Client: The target is the divalent-cation tolerance protein CutA from a Candidatus Saccharibacteria bacterium: MRKLCYLTLTCDDSEKEVIANALLEKHLIVCAKFLPVNAMYWWQGSIANENEVMLFMESADDLFEEIERELKKIHSYDTFVLTQIAINNINEDARKWMEGELKTGEQ

The starting nanobody, numbered sequentially along its chain, is: QVQLVESGGGLVQAGGSLRLSCAASGFDISKAVMAWYRQAPGKEREWVAAITVKNGKTKYADSVKGRFTISRDNAKNTVYLQMNSLKPEDTAVYYCYVIWTGEYWGQGTQVTVSA

Predicted starting complex, target first:
């Protein structure tokens, strides 16, 4: 059984749809949800405060490296944070839907 | 209607230069990721360069860094690829590629670099 996951990625609001479309068109994700967030983080010795969008996406573990490669081509941040969160359990109809939409993993 | 018209390909000797253009219509290129891909005979299509939506940041494949420059002219709605120090290995069909509301491809323009 294929290992399904959530992926999270933050980006500027101006890029959220282009990034989502890039991944959806390649069948690397099945869904992208956009969550406006206010982020605080350490930058150059002080705490920065920025408005961003978190993309909350549904995918599979075996697609992570390909997704990272695609994002490196198009994401405006020098360093972006892509995280993978395991899905321990999902209802059967959703699993079938996700497995049917996702690209087969790399070999 | 998204249309992408590439031009500027041709035959050039190794060490030479070419400038490719991709004239876009039907959308504002500043709202999209604009990119170039290439495909050599018998090989898979490979990414060459891109320019991002936020701040127009440029990105390059390692094989072309320092030799190729992607740029855009928003007033002309056109993206360019300046190719310098060309090598026979750069011989390929070059495609303009856009991510906006979907994926869009140009028809391609042939670049041939002779020894």
């Amino acid at each position: 059984m294929r290992k399904l996951c959530y992926l999270t990625l933050t980006c500027d609001d101006s890029e959220k749809e282009v990034i989502a479309n890039a991944l959806l068109e390649k069948h690397l994700i099945v869904c992208a949800k956009f969550l406006p967030v206010n982020a605080m983080y350490w930058w150059q010795g002080s705490i920065a405060n920025e408005n961003e969008v978190m993309l909350f996406m549904e995918s599979a573990d075996d697609l992570f490296e390909e997704i990272e490669r695609e994002l490196k081509k198009i994401h405006s941040y020098d360093t972006f944070v892509l995280t993978q969160i395991a899905i321990n359990n999902i209802n059967e109809d959703a699993r079938k839907w996700m497995e049917g939409e996702l690209k087969t993993g790399e070999q | 209607q998204v249309q992408l018209v590439e031009s500027g390909g041709g035959l050039v000797q190794a060490g030479g230069s070419l400038r490719l253009s991709c004239a876009a219509s039907g959308f504002d290129i500043s709202k999209a990721v604009m990119a170039w891909y290439r495909q050599a005979p018998g090989k898979e299509r490979e990414w060459v360069a891109a320019i991002t939506v936020k701040n127009g940041k440029t990105k390059y494949a390692d094989s072309v860094k320092g030799r190729f420059t992607i740029s855009r002219d928003n007033a002309k709605n056109t993206v360019y690829l300046q190719m310098n120090s060309l090598k026979p290995e750069d011989t390929a069909v070059y495609y303009c590629y856009v991510i906006w509301t979907g994926e869009y491809w140009g028809q391609g323009t042939q670049v041939t670099v002779s020894a």

Consultant: All structures and effects discussed here come from computation, not from experiment.

Client: The binder's Tyr97, at the base of CDR3, only grazes target Lys26. How would Y97F change the interaction?

Consultant: It likely wouldn't change it, by the prediction, so the starting design remains the parent sequence. Phe97 has no lasting contact with the target, which suggests the lost hydroxyl contributes little.

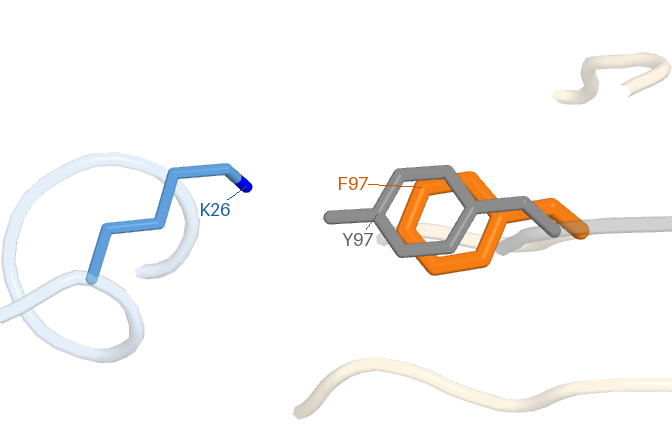
Y97F near target Lys26, with the old side chain gray, the new one orange and target residues blue. In every panel, a dashed line is a polar contact in that particular model; the text counts only contacts that most of the models share.

Client: In the binder's CDR2, Thr52 rests against target Ile74 and Ser76. Can the T52D mutant out-bind the parent sequence?

Consultant: No, it is predicted to fall far short, and no reliable complex emerges. A charged carboxylate is probably costly to bury against the nonpolar Ile74.

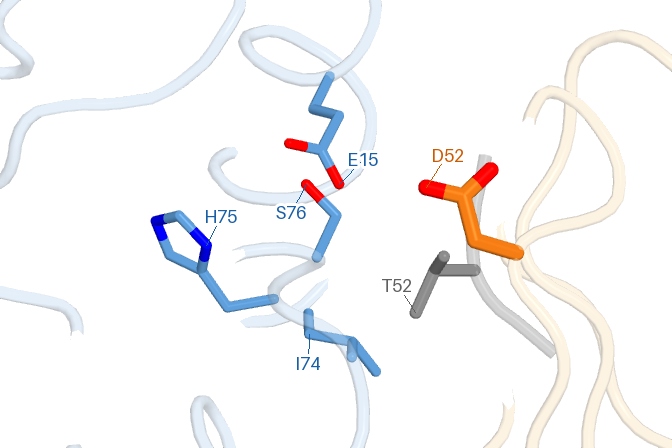
T52D laid onto the parent's pose, with target Glu15, Ile74, His75 and Ser76.

Client: The binder's Lys54, also in CDR2, touches target Asp12, Glu15 and Ser76 and forms a salt bridge with Asp12. Any binding penalty from K54H?

Consultant: None is predicted, and no bonus either, so the parent stays. His54 hydrogen-bonds to Asp12 and still meets Ser76, but loses Glu15, while binder Lys57 slips off Ser76. The hydrogen bond may roughly make up for the salt bridge here.

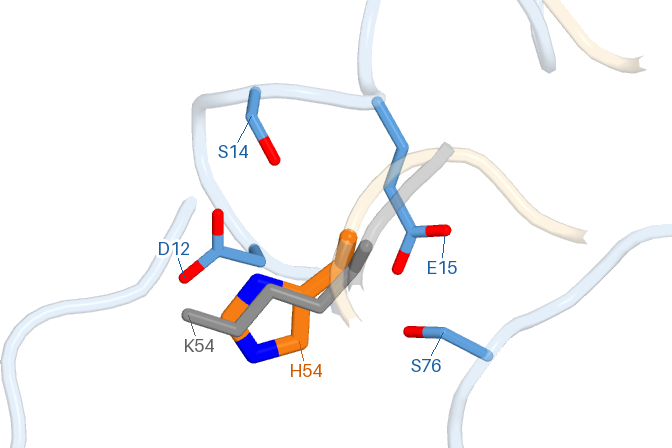
K54H with target Asp12, Ser14, Glu15 and Ser76.

Client: Trp100 in the binder's CDR3 hydrogen-bonds through its backbone to target Asn21. Is W100V an upgrade for binding?

Consultant: No, it's a predicted downgrade, with no dependable docking. Valine has the same backbone groups, so that contact doesn't explain the loss. The large ring may help support the loop's shape.

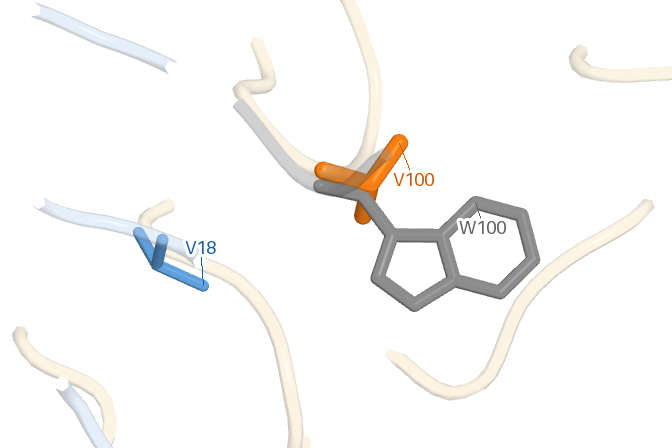
W100V near target Val18.

Client: The binder's Val53, in CDR2, lies against target Ser14 and Val18. Does V53L reduce binding?

Consultant: Yes, it is expected to reduce it, and the mutant's placement is uncertain. Leucine is also hydrophobic but reaches farther, so it may crowd a spot on the target helix that suits valine.

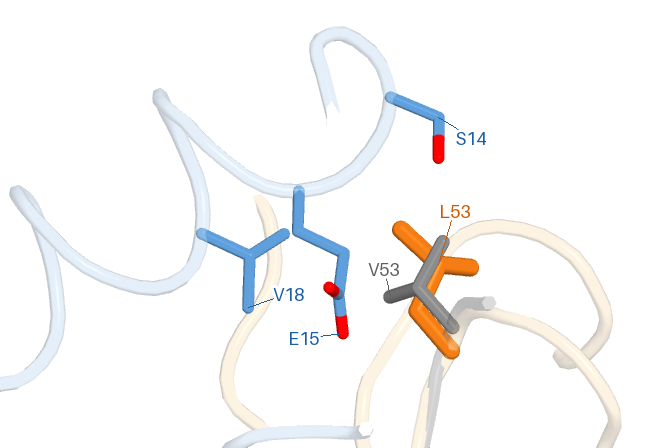
V53L with target Ser14, Glu15 and Val18.

Client: Lys59 in the binder's CDR2 hydrogen-bonds to the backbone of target Lys72 and His75. How would K59R change the interaction?

Consultant: It would strengthen it, according to the prediction, and this mutant becomes the parent sequence. Arg59 gives up Lys72 but leans on target Lys73, hydrogen-bonds to the backbone of His75, Ser76 and Tyr77, and forms a salt bridge with Asp78. Its broad guanidinium group donates hydrogen bonds in several directions, which probably suits the carbonyls and acid gathered where this target helix gives way to a loop.

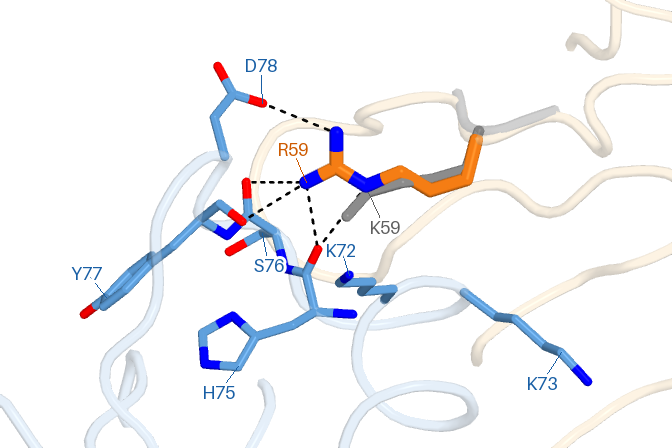
K59R with target Lys72, Lys73, His75, Ser76, Tyr77 and Asp78.

Client: With Arg59 in place, binder Lys54 still pairs with target Asp12 and touches Glu15 and Ser76. Can the K54H mutant out-bind this parent?

Consultant: No, it falls short in the prediction. His54 again hydrogen-bonds to Asp12 and touches Ser76, giving up the salt bridge and Glu15. The same trade was neutral earlier, and the contacts don't explain the difference. Its effect seems to depend on the surrounding sequence.

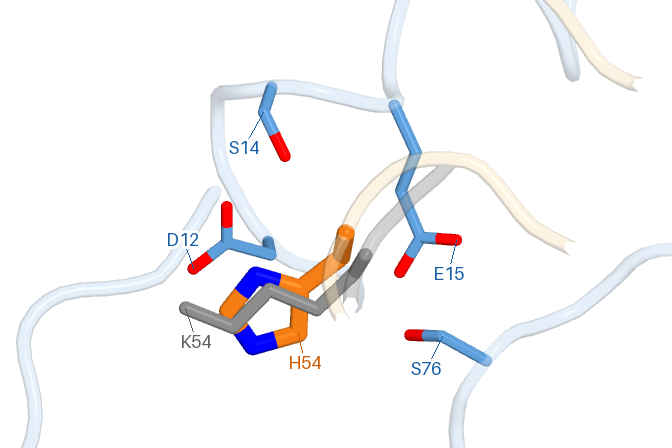
K54H in the Arg59 parent, with target Asp12, Ser14, Glu15 and Ser76.

Client: The binder's Arg59 engages target Lys73, the backbone from His75 to Tyr77, and Asp78. Any binding penalty from R59P?

Consultant: Yes, a large predicted penalty, and no convincing bound arrangement. Proline has neither the charge nor the hydrogen-bond donors for that network, and its ring may also distort the binder's strand.

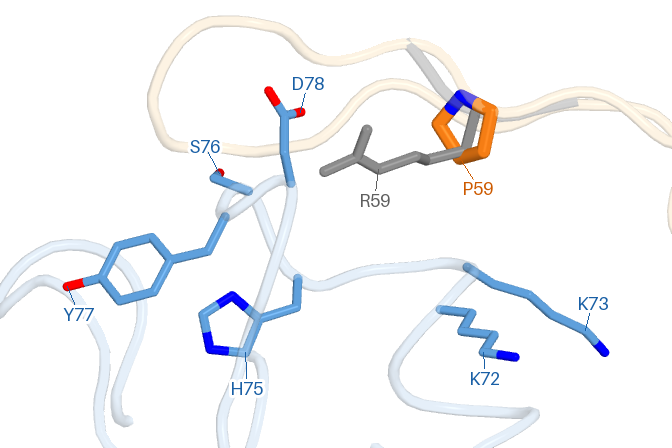
R59P with target Lys72, Lys73, His75, Ser76, Tyr77 and Asp78.

Client: Lys57 in the binder's CDR2 touches target Ser76, hydrogen-bonds to its backbone and forms a salt bridge with Asp78. Is K57R an upgrade?

Consultant: No, it's a computed downgrade. Arg57 keeps the Ser76 contact and the salt bridge but loses the backbone hydrogen bond. The bulkier tip may fit less well with Arg59 already at Asp78, so a swap that helps at one position need not help nearby.

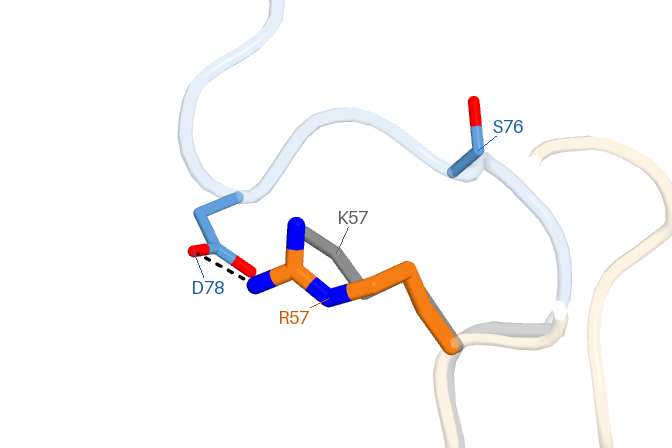
K57R with target Ser76 and Asp78.

Client: Take K54H together with E103L. Binder Lys54 contacts target Asp12, Glu15 and Ser76. Glu103, in CDR3, forms a salt bridge with target Lys26 but also presses against the like-charged Glu25. Does the pair reduce binding?

Consultant: No, it increases predicted binding, and both mutations enter the parent sequence. His54 hydrogen-bonds to Asp12 as before, and Leu103 rests against Glu25. Binder Asn55 gains a hydrogen bond to the target's Ser76 backbone and binder Ile99 reaches target Ile74, while binder Val53 leaves target Ser14.

Since K54H alone sets this same parent back, the gain points to E103L, though it is seen only alongside His54. Removing the repulsion from Glu25 while keeping contact there plausibly outweighs the lost salt bridge.

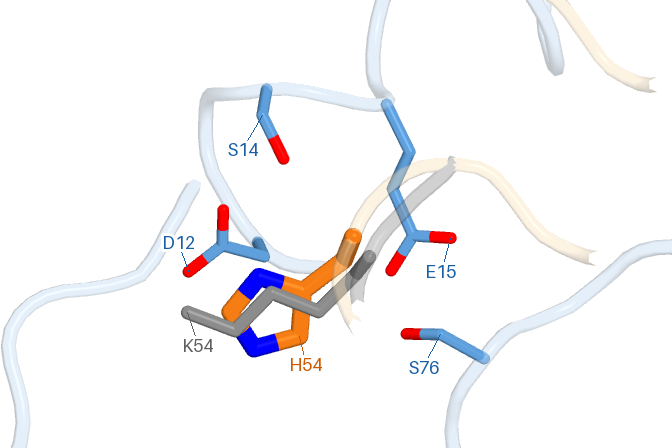
The K54H part of the double mutant, with target Asp12, Ser14, Glu15 and Ser76.

Client: Gly56 in the binder's CDR2 has no lasting contact with the target. How would G56D change the interaction?

Consultant: It would strengthen it in the model, so Asp56 is carried forward. It makes no stable contact either, but binder Val53 returns to target Ser14 and binder Lys57 settles against target Ser76, while Asn55 loses its hydrogen bond. The effect is probably indirect, perhaps from replacing a flexible glycine and steadying the loop.

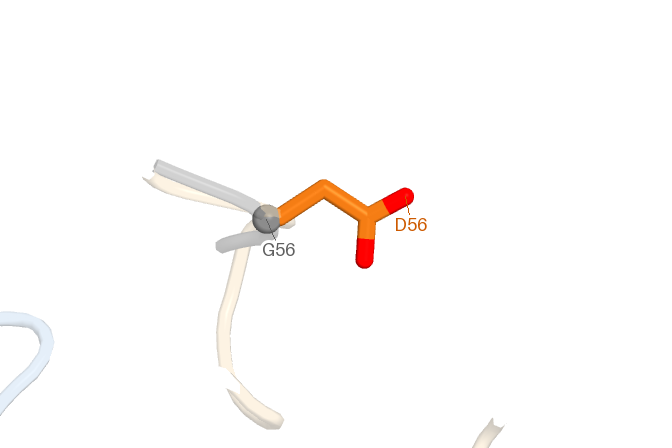
G56D, with no target residue close enough to be drawn.

Client: Back to binder Thr52, which sits against target Ile74 and Ser76. Can the T52S mutant out-bind the parent sequence?

Consultant: No, it is computed to fall far short. Ser52 keeps Ser76 but loses Ile74, and binder Arg59 loses both its hydrogen bond to the Ser76 backbone and its salt bridge with Asp78. Threonine's methyl group appears to anchor this region on Ile74. Aspartate lacks that methyl too, which fits the earlier result.

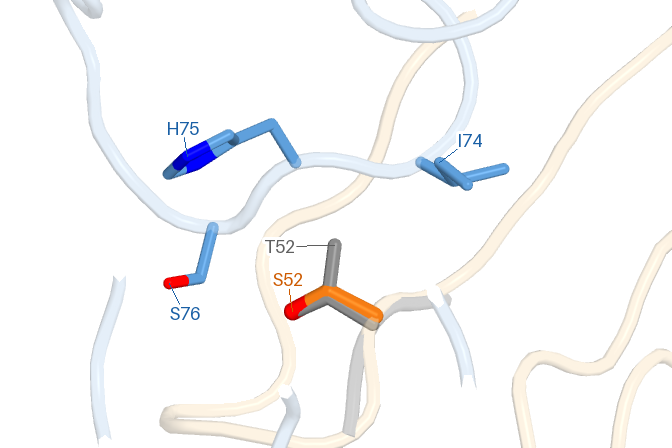
T52S with target Ile74, His75 and Ser76.

Client: Val33 in the binder's CDR1 nestles against target Val18 and Ile74. Any binding penalty from V33S?

Consultant: Yes, a heavy one is predicted, and the complex can't be modelled with confidence. Those target residues form a hydrophobic patch spanning two helices, and a small polar serine likely leaves it poorly covered.

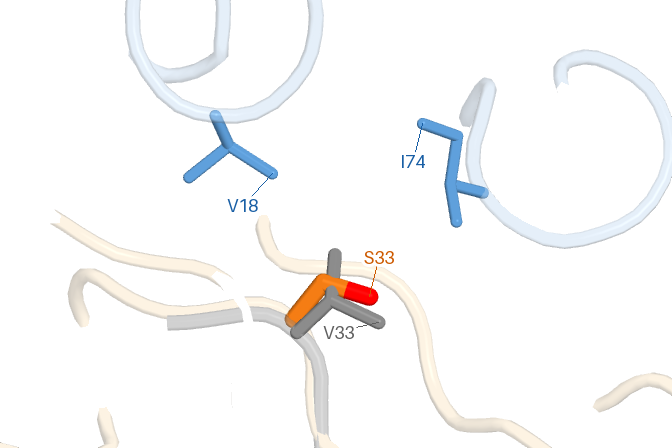
V33S with target Val18 and Ile74.

Client: In the binder's CDR3, Ile99 contacts target Val18, Ala22 and Ile74, while Gly102 just brushes target Glu25. Is I99A with G102F an upgrade?

Consultant: No, it's a steep predicted downgrade, without a trustworthy pose. Alanine could leave a gap over the hydrophobic patch, and phenylalanine could crowd the interface or strain the loop. Their effects can't be separated.

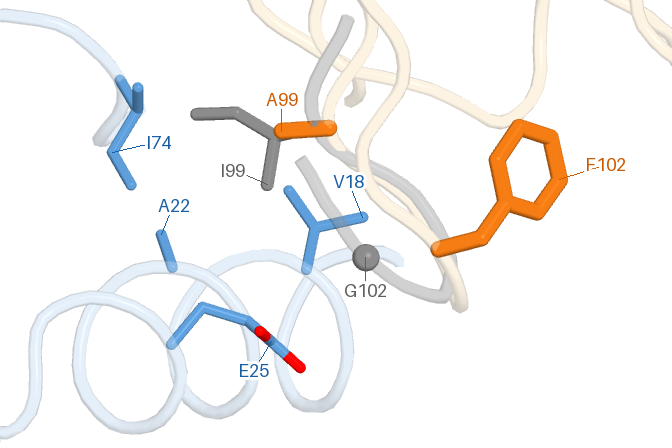
I99A and G102F with target Val18, Ala22, Glu25 and Ile74.

Client: Consider I99V with T101V. Binder Ile99 has those same contacts, and Thr101, also in CDR3, lightly touches target Asn21 and Glu25. Does this pair reduce binding?

Consultant: Yes, the prediction is a sharp reduction. Val99 keeps Val18 and Ala22 but no longer reaches Ile74, and Val101 stays as marginal as the threonine. The shorter reach at 99 is a plausible cause, but losing the hydroxyl at 101 could also matter.

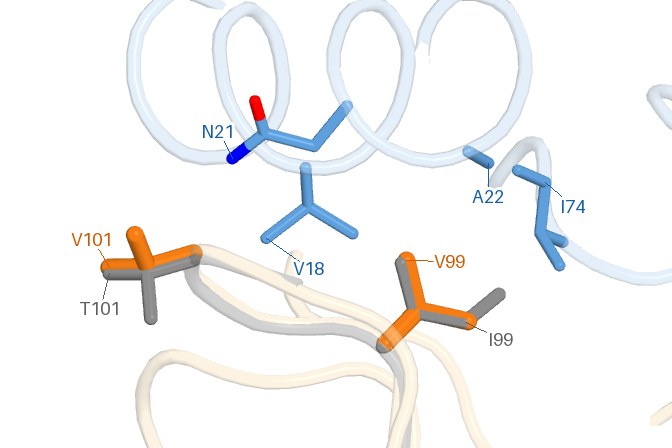
I99V and T101V with target Val18, Asn21, Ala22 and Ile74.

Client: Binder Arg59 holds the target's His75 to Tyr77 backbone, Lys73 and Asp78, while binder Thr101 skims target Asn21 and Glu25. How would R59Y with T101I change the interaction?

Consultant: It would weaken it greatly, by the prediction, and no clear binding mode appears. Tyrosine cannot reproduce arginine's salt bridge or spread of hydrogen bonds, which would fit the proline result. Still, T101I may share the blame.

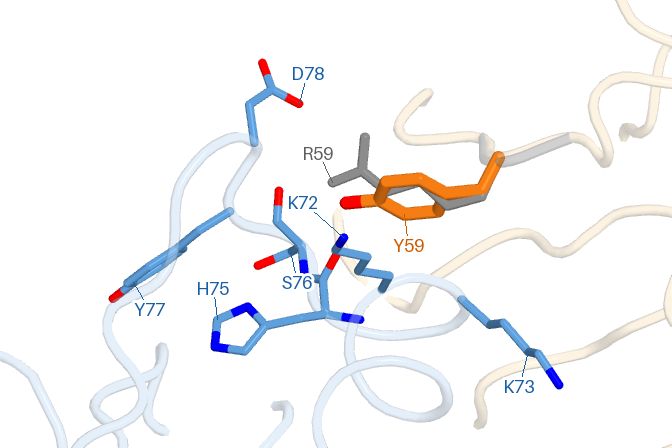
The R59Y part of the double mutant laid onto the parent's pose, with target Lys72, Lys73, His75, Ser76, Tyr77 and Asp78.

Client: Binder Val33 bridges target Val18 and Ile74. Can the V33M mutant out-bind the parent sequence?

Consultant: No, it falls far short in predicted binding. Met33 touches Ile74 but loses Val18, while binder Val53 leaves target Ser14 and binder Arg59 leaves target Lys73. Taken with the serine result, this suggests the site needs a compact, branched shape as well as hydrophobicity.

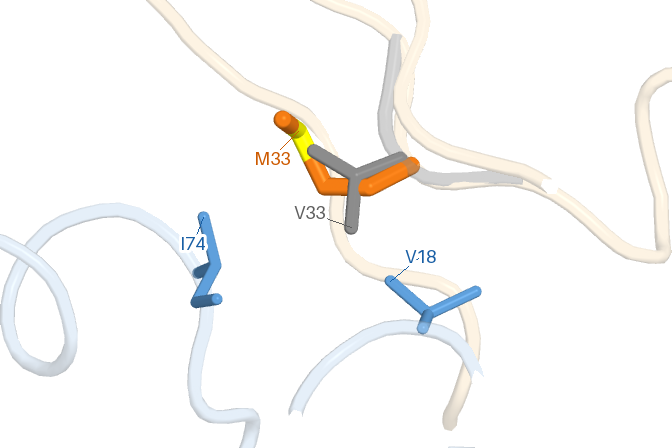
V33M with target Val18 and Ile74.

Client: Which design comes out best overall?

Consultant: The one carrying K54H, G56D, K59R and E103L. It is predicted to bind far better than the starting nanobody, with a confidently modelled interface: QVQLVESGGGLVQAGGSLRLSCAASGFDISKAVMAWYRQAPGKEREWVAAITVHNDKTRYADSVKGRFTISRDNAKNTVYLQMNSLKPEDTAVYYCYVIWTGLYWGQGTQVTVSA

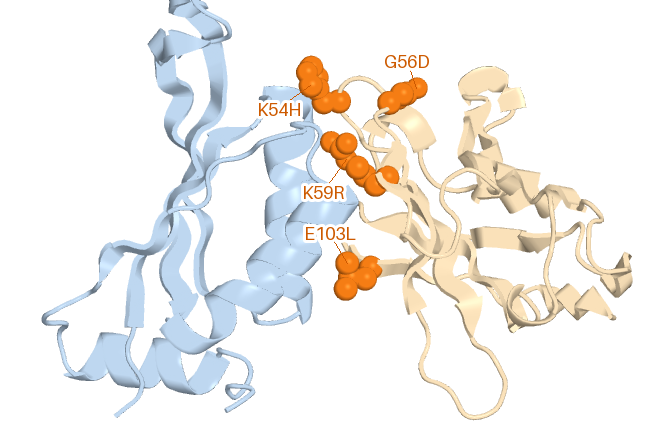
The final complex, with the target pale blue, the binder pale orange and side chains that differ from the start as orange spheres.

Client: What does this target want from a binder?

Consultant: The predictions favor closely fitted, branched side chains over the target's Val18, Ala22 and Ile74: the binder's Val33, Thr52, Val53 and Ile99, with framework Trp47 alongside on target Lys73. They favor arginine at binder position 59 for the target's His75 to Tyr77 backbone and Asp78, and lysine at 57 beside target Ser76.

Around the edges, they favor keeping the binder's Trp100, placing aspartate rather than glycine at 56, and using leucine rather than an acid at 103, next to target Glu25. Position 54 can meet target Asp12 with lysine or histidine, though histidine shows no advantage alone.

They disfavor charge or a missing methyl at 52, a smaller polar or longer side chain at 33, extra length at 53 and loss of the positive donor at 59. Shortening Ile99 also looks risky, although that evidence comes only from double mutants.